# Reshaping a minibinder for a plant Armadillo-like protein

The target is an Armadillo-like helical protein from flowering plants (Mesangiospermae), possibly one domain of a longer chain.

Target sequence: MVDLATQLNEMKTLLLSCVNSNSKSEKSNLYSTLLQLQEHSVSDEKILKMMADSCHALLELMVGDVSDDDEEIAAQALKCMGFMIYHPSIVACISGT

Starting 82-residue minibinder: SEALKRRLIHRVLLAARQFNQEEGVSTSQMKKIYKVYDLIDKGKATKEELIKELRALRSELKDGLIEAKEKVQEVIDILENN

Folding the sequences together gives this model.
Amino acid sequence: MVDLATQLNEMKTLLLSCVNSNSKSEKSNLYSTLLQLQEHSVSDEKILKMMADSCHALLELMVGDVSDDDEEIAAQALKCMGFMIYHPSIVACISGT
Amino acid sequence: SEALKRRLIHRVLLAARQFNQEEGVSTSQMKKIYKVYDLIDKGKATKEELIKELRALRSELKDGLIEAKEKVQEVIDILENN
């Protein structure tokens, strides 16, 4: 089983790469990594602490991708947005409340 | 104001969460609520443009999606009263 901290660091590395490039393969890897975080039964508090500095950048990227012509990328972005907004602490972080 | 923007973002994300929980919200409707989020976050739309978009979205939702419609109306109400 992949360690949560390792998977989270991979997600953050991929996020930086996606922000600096428009690579669909890197976006797909980012979204797959983010969805794999769901497999860890972590509390809302722990996930927020680990993702707080990335929440806005992630959502900004995903919002752009839901309109992508590549149906697979758009579907992945929609799934990831659903995962993120499921967590009340992440919603509060993104909104600044 | 910044406080208003944060309140709007929060309520729009709650609407998107409700959309994601409901059966019968289309992919097109999901994209539209996220478009509203983006417009508010980037400051790219006037209050009137946002209200128009949200009213159109509310009218597109199936009549049985009461909670989803209510969440959209809450955003409209904030915009109309501020």

The site is a largely hydrophobic, helical surface with adjoining loops. The binder's helix 1 lies along target I85, Y86, V91 and the stretch from I94 to T97, while its helix 2 meets target L59, V63, V66, L78 and M81. All structures and binding outcomes here are computed, not measured.

Each variant is made from the running best and compared with it. Mutations always refer to the binder.

## 1. R7A/D41R

Q: Should R7A/D41R go into the affinity-maturation round?

A: Yes; it is predicted to boost binding and becomes the running best. On helix 2, D41 only grazes target H56, whereas R41 forms a salt bridge with target E60. Position 7, on helix 1, has no steady target contact either way. Replacing an acid with a base near a glutamate is a plausible source of the gain, though the mutations are not tested separately.

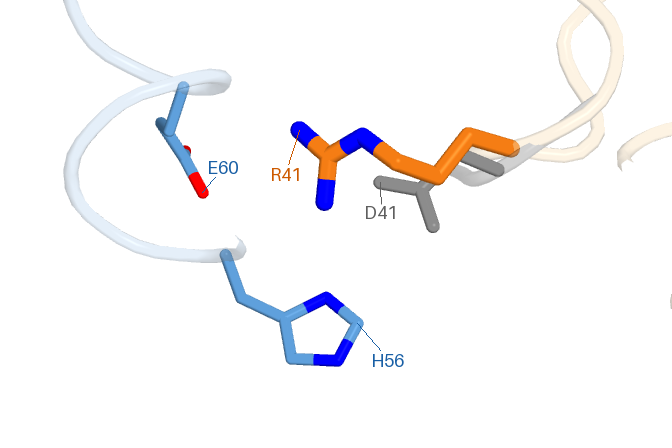
D41R near target H56 and E60, with the old side chain in gray, the new one in orange and target residues in blue. Each close-up shows one of several predicted models, with close polar atoms joined by dashes; only those that persist from model to model count as bonds in the text.

## 2. R6L/Y34W

Q: Is it correct to say that R6L/Y34W outperforms the running best?

A: Yes, by a wide predicted margin, and both mutations carry forward. On helix 2, Y34 packs against target L78, M81 and I85. W34 keeps M81 and I85 but reaches L59 in place of L78, which the binder's M30 picks up. The larger indole may fill this hydrophobic patch better. The gain comes even though R41 loses its salt bridge and position 6 trades packing on target G96 for a faint touch on S95.

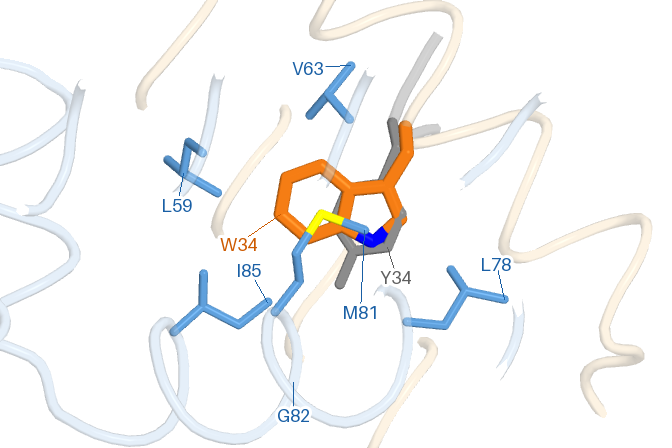
Y34W among target L59, L78, M81 and I85.

## 3. T27M/W34F/D77E

Q: Relative to the running best, is T27M/W34F/D77E a tighter or a looser binder?

A: Much looser, by prediction. The variant cannot be placed on the target with confidence, so its contacts are unknown. Beforehand, T27 only brushes target L78, and D77, on helix 4, makes no steady contact. Shrinking the well-packed W34 to phenylalanine is a reasonable suspect, but unproven.

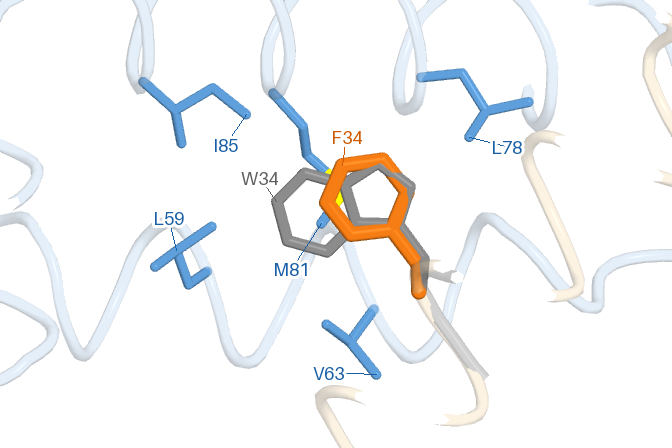
W34F with target L59, M81 and I85.

## 4. L14Q/M30I

Q: Does L14Q/M30I belong in the next round?

A: No; it is expected to undermine binding severely. M30 rests against target L78, which the shorter, branched I30 hardly reaches. Position 14 has no steady target contact before or after, but a polar glutamine there could disturb the binder's own packing.

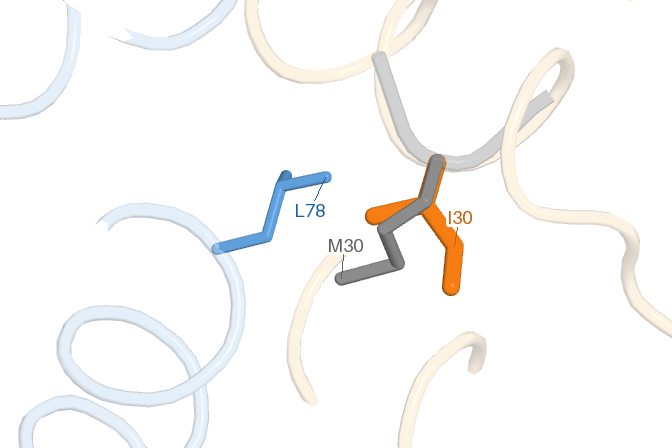
M30I beside target L78.

## 5. L6R/K44A/I66V

Q: Does L6R/K44A/I66V outperform the running best?

A: It does in the prediction, and becomes the new running best. Restoring R6 recovers packing on target G96, while the binder's H10 gives up its hydrogen bond and packing with target S95 to lie against T97. Neither binder position 44, in a loop, nor 66, on helix 4, steadily contacts the target. Arginine may suit the exposed edge of the site better than leucine, though the other mutations could contribute.

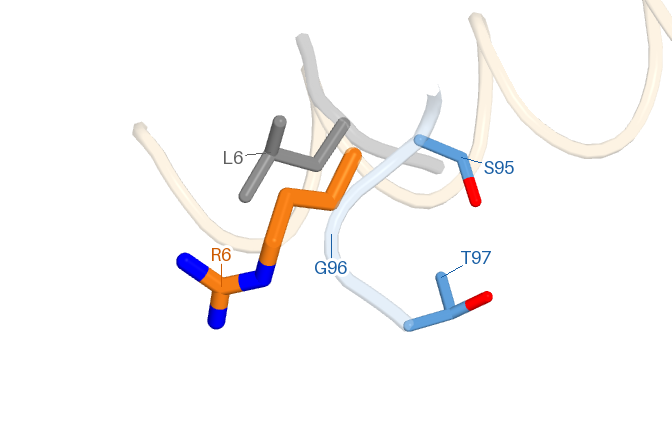
L6R along target S95, G96 and T97.

## 6. L13V/R17L/K31F

Q: Is L13V/R17L/K31F a tighter or a looser binder?

A: Far looser in the model, with no reliable placement on the target. All the replaced residues sit in the interface: L13 on target V91 and I94, R17 on I85 and Y86, and K31 on V66 and L78. The replacements are hydrophobic, which suggests that greasiness cannot stand in for reach and shape.

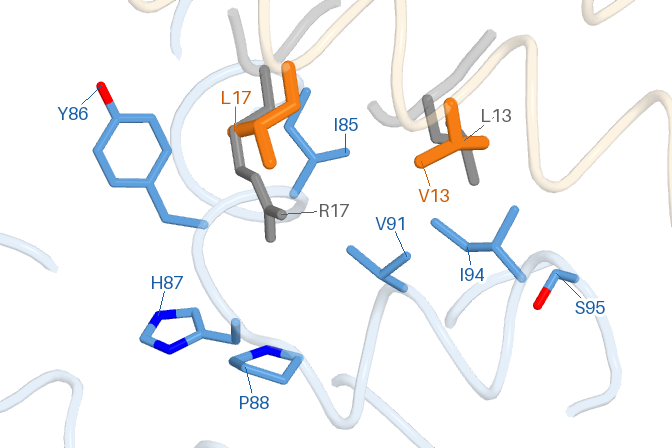
L13V and R17L with target I85, Y86, V91 and I94.

## 7. H10L/N20D/W34Y

Q: Should H10L/N20D/W34Y be taken forward?

A: No; predicted binding falls sharply. Y34 returns to target L78 and lets go of L59, keeping M81 and I85. L10 adds target S95 to the T97 contact, and D20 brings a charge near target G82 while losing a light touch on I85. Giving up tryptophan may be the main cost, but it is not isolated here.

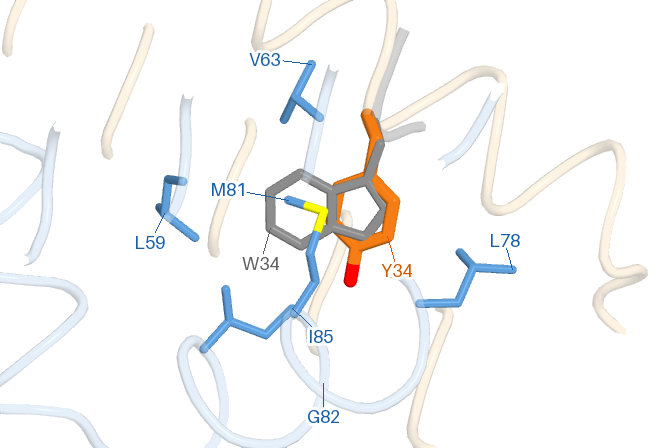
W34Y among target L59, L78, M81 and I85.

## 8. Y37R/R41Q

Q: Is it fair to say that Y37R/R41Q beats the running best?

A: No; it is predicted to underperform badly. Y37, on helix 2, covers target V63 and I94, while R37 packs only on L59. The R41 salt bridge to target E60, present again in the running best, disappears with Q41. Losing either the aromatic cover or the charge pair could account for the drop.

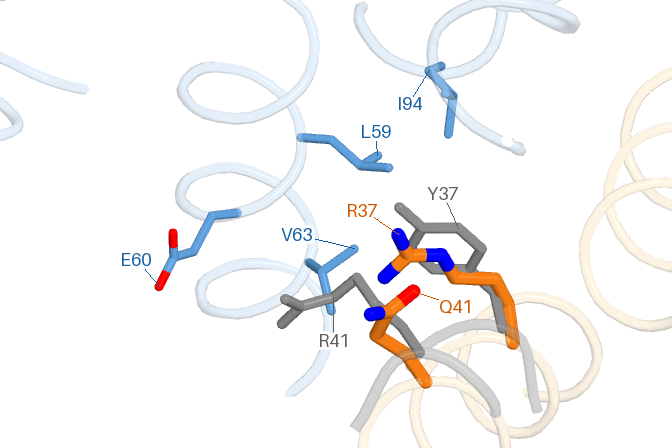
Y37R and R41Q facing target L59, E60, V63 and I94.

## 9. R6H/R17M

Q: Does R6H/R17M bind more tightly or more loosely?

A: Much more loosely, as computed. H6 merely skims target S95, G96 and T97, where R6 packs on G96. M17 keeps target I85 but exchanges Y86 for V91. Both ends of this stretch of helix 1 may benefit from arginine's length and polar tip.

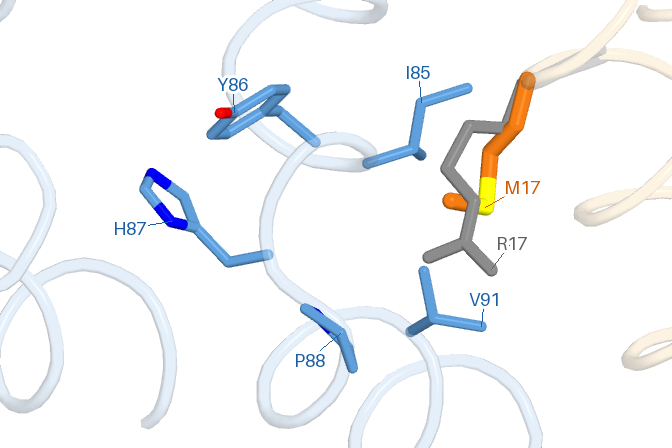
R17M near target I85, Y86 and V91.

## 10. L13M/A16I

Q: Should L13M/A16I go into affinity maturation?

A: No; it is predicted to weaken binding greatly, and the contacts do not explain why. M13 retains target V91 and I94, and I16 packs on I85, which alanine only grazes. The binder's I9 gains target I94 and W34 gains V63, although H10 loses T97. More contact need not mean a better fit.

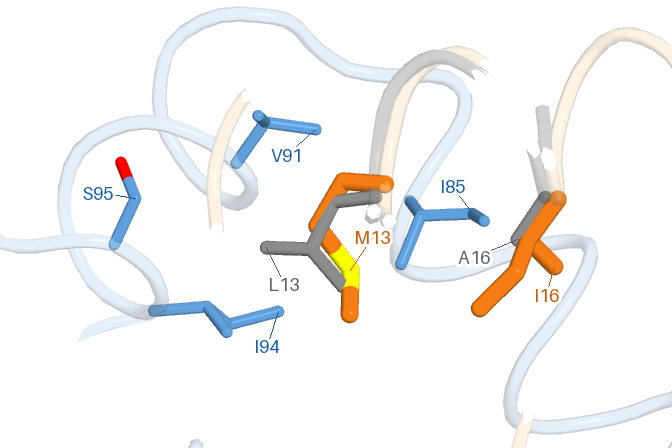
L13M and A16I against target I85, V91 and I94.

## 11. I9N/A16L

Q: Does I9N/A16L do better than the running best?

A: No; its modelled binding is far weaker. I9 packs on target S95, but polar N9 holds no steady contact, and L16 still only brushes I85. The binder's H10 moves from target T97 to hydrogen-bond with S95, and W34 gains V63, but R6 loses G96 and Y37 loses I94. I9 may help seat helix 1.

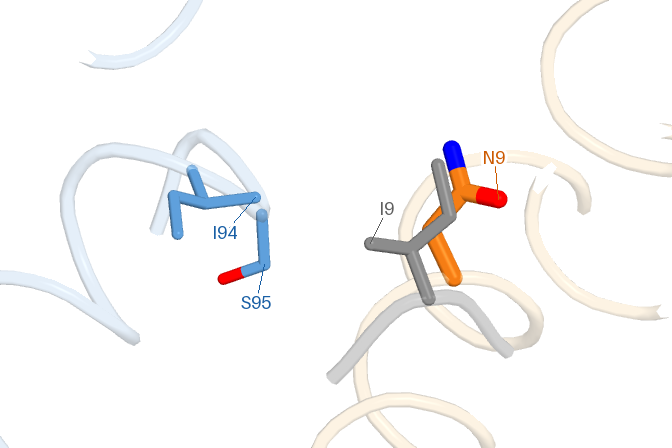
I9N beside target I94 and S95.

## 12. R6L/R17Y

Q: Is R6L/R17Y tighter or looser than the running best?

A: Far looser, according to the prediction. L6 packs on target S95 in place of G96, and the binder's H10 loses T97. Y17 keeps arginine's partners, target I85 and Y86, so contacts say little about its role. The ring may be a poor substitute for a flexible, charged side chain.

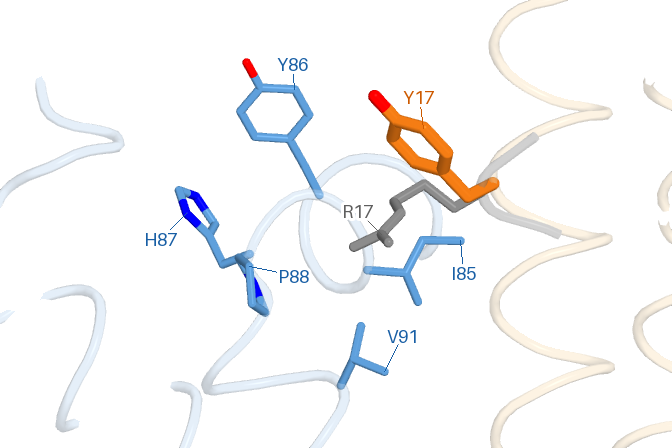
R17Y next to target I85 and Y86.

## 13. L13K/N20P/R41K

Q: Is L13K/N20P/R41K worth carrying forward?

A: No; predicted binding drops steeply, and no dependable bound structure emerges. Lysine puts a charge where L13 meets hydrophobic target V91 and I94. Proline at position 20 may distort helix 1, and K41, though still positive, may not reproduce arginine's pairing with target E60.

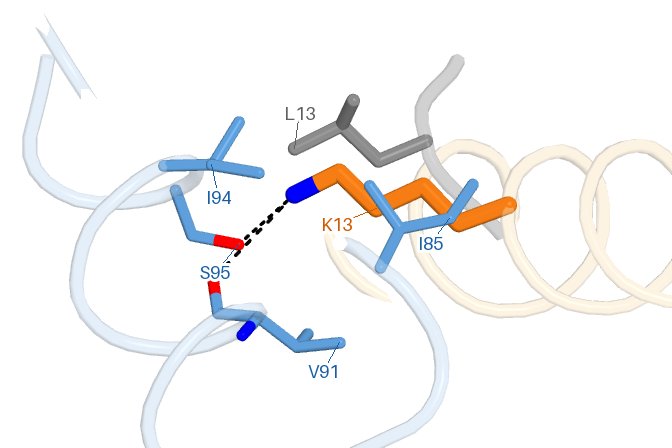
L13K with target V91 and I94.

## 14. L13I/Y37V

Q: Is it correct that L13I/Y37V outperforms the running best?

A: No; it is predicted to fall far short. I13 keeps target V91 and I94 and adds I85, but V37 loses all steady contact, probably because it is too short to reach V63 and I94. Elsewhere, the binder's R6 gains target S95 and R41 gains L59, while H10 loses T97.

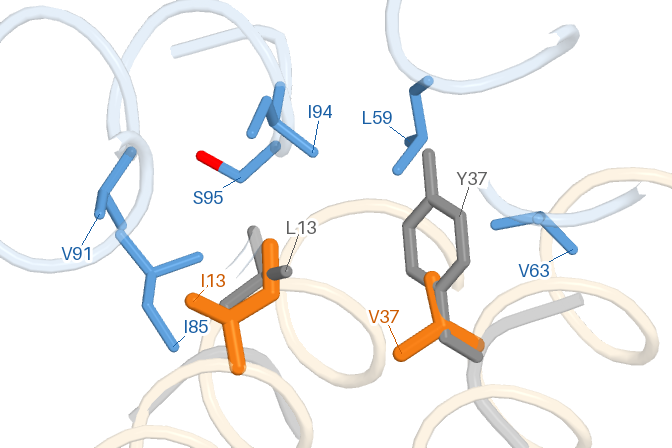
L13I and Y37V facing target V63, I85, V91 and I94.

## 15. R17A/Y37E

Q: Does R17A/Y37E tighten or loosen binding?

A: It is expected to loosen it greatly. A17 still meets target I85 but no longer Y86. E37 only skims target L59, V63 and I94, a nonpolar patch that offers little to a carboxylate. Both helices lose packing, so the cost may be shared.

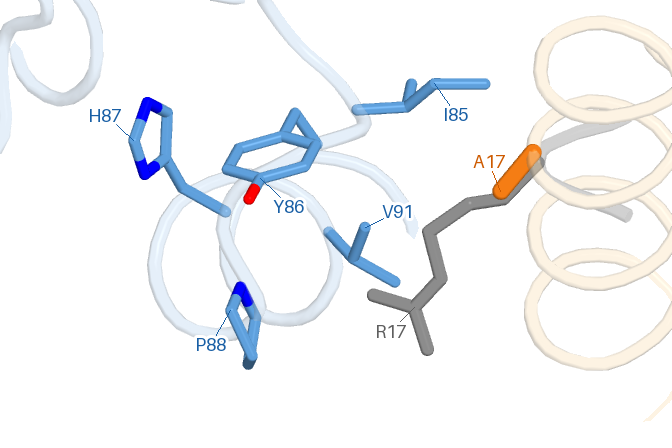
R17A near target I85 and Y86.

## 16. W34Y/A56G

Q: Should W34Y/A56G join the next round?

A: No; it is predicted to reduce binding heavily. Y34 again exchanges target L59 for L78. Binder position 56, on helix 3, has no steady target contact either way. This strengthens the case for tryptophan, although glycine could also destabilize that helix.

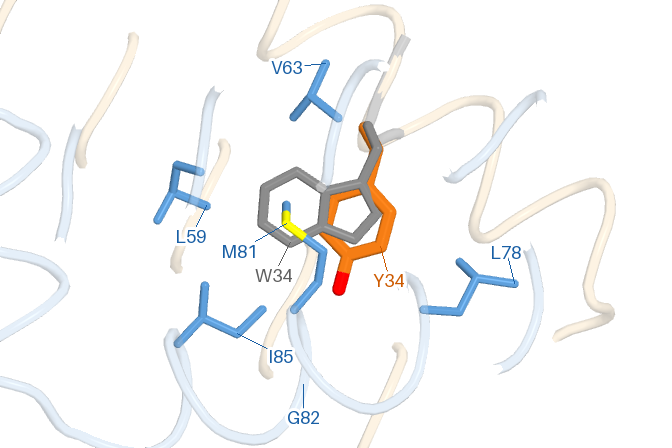
W34Y with target L59, L78, M81 and I85.

## 17. L13Y/K31I

Q: Does L13Y/K31I surpass the running best?

A: No; it fares far worse in the prediction, and its position on the target is uncertain. Tyrosine may be too bulky for the space L13 occupies against target V91 and I94. Isoleucine may lack the reach that lets K31 lie across target V66 and L78.

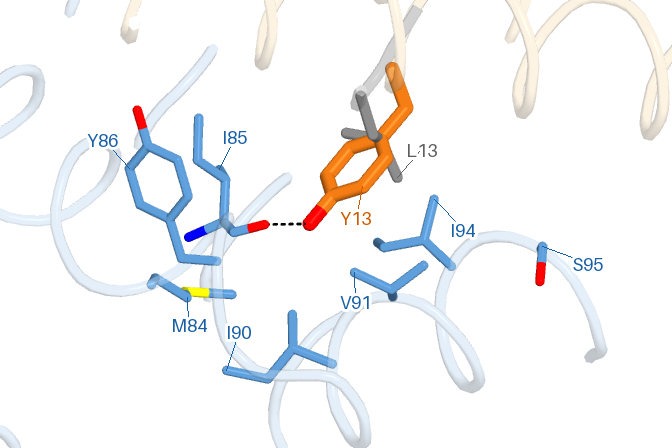
L13Y with target I85, V91 and I94.

## 18. L13I/M30S/Y37N

Q: Is L13I/M30S/Y37N a tighter or a looser binder?

A: Much looser, as modelled. I13 again adds target I85, and S30 still contacts L78, though with less hydrophobic surface to offer. Small, polar N37 leaves target V63 and I94 and only grazes L59, while the binder's H10 loses T97. As with the other modelled replacements of Y37, losing the ring's packing is a likely cost.

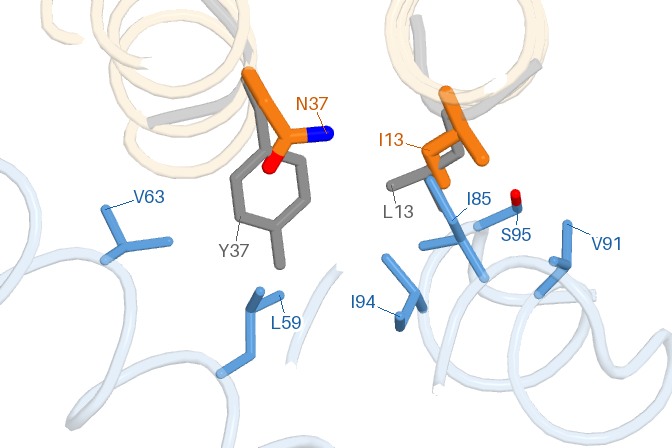
L13I and Y37N near target L59, V63, V91 and I94.

## What this target wants

The overall best is variant 5, which differs from the start by R7A/Y34W/D41R/K44A/I66V. It is predicted to bind far better than the starting design, with a confidently modelled interface.

Final sequence: SEALKRALIHRVLLAARQFNQEEGVSTSQMKKIWKVYDLIRKGAATKEELIKELRALRSELKDGLVEAKEKVQEVIDILENN

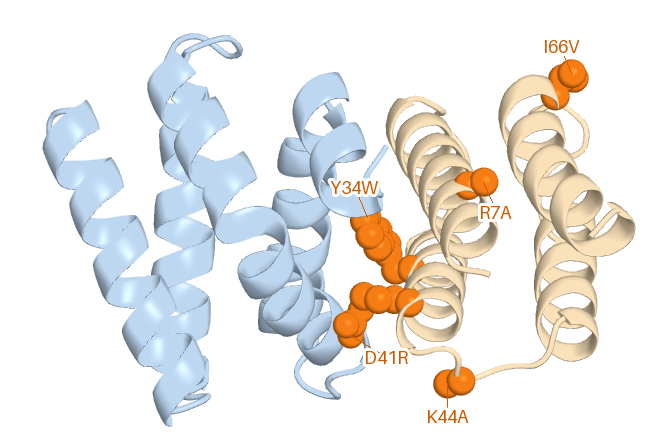
The final complex, with the target in pale blue, the binder in pale orange and the side chains changed from the start as orange spheres.

Every variant combines mutations, so preferences at single positions are inferences. On helix 2, the predictions favor large aromatics over the hydrophobic surface: W34 against target L59, M81 and I85, and Y37 against V63 and I94. Long side chains flank them, with M30 on target L78, K31 on V66 and L78, and R41 pairing with E60. The binder's D38 also packs on target V63 but is never varied.

On helix 1, they favor a medium-sized hydrophobic residue, L13, against target V91 and I94, and the long R17 across I85 and Y86. The binder's R6, I9 and H10 cover target G96, S95 and T97, respectively.

The predictions argue against smaller rings at binder position 34, small or charged residues at 37, extra bulk at 16, and replacing L13 or R17, even with residues that keep the same neighbors.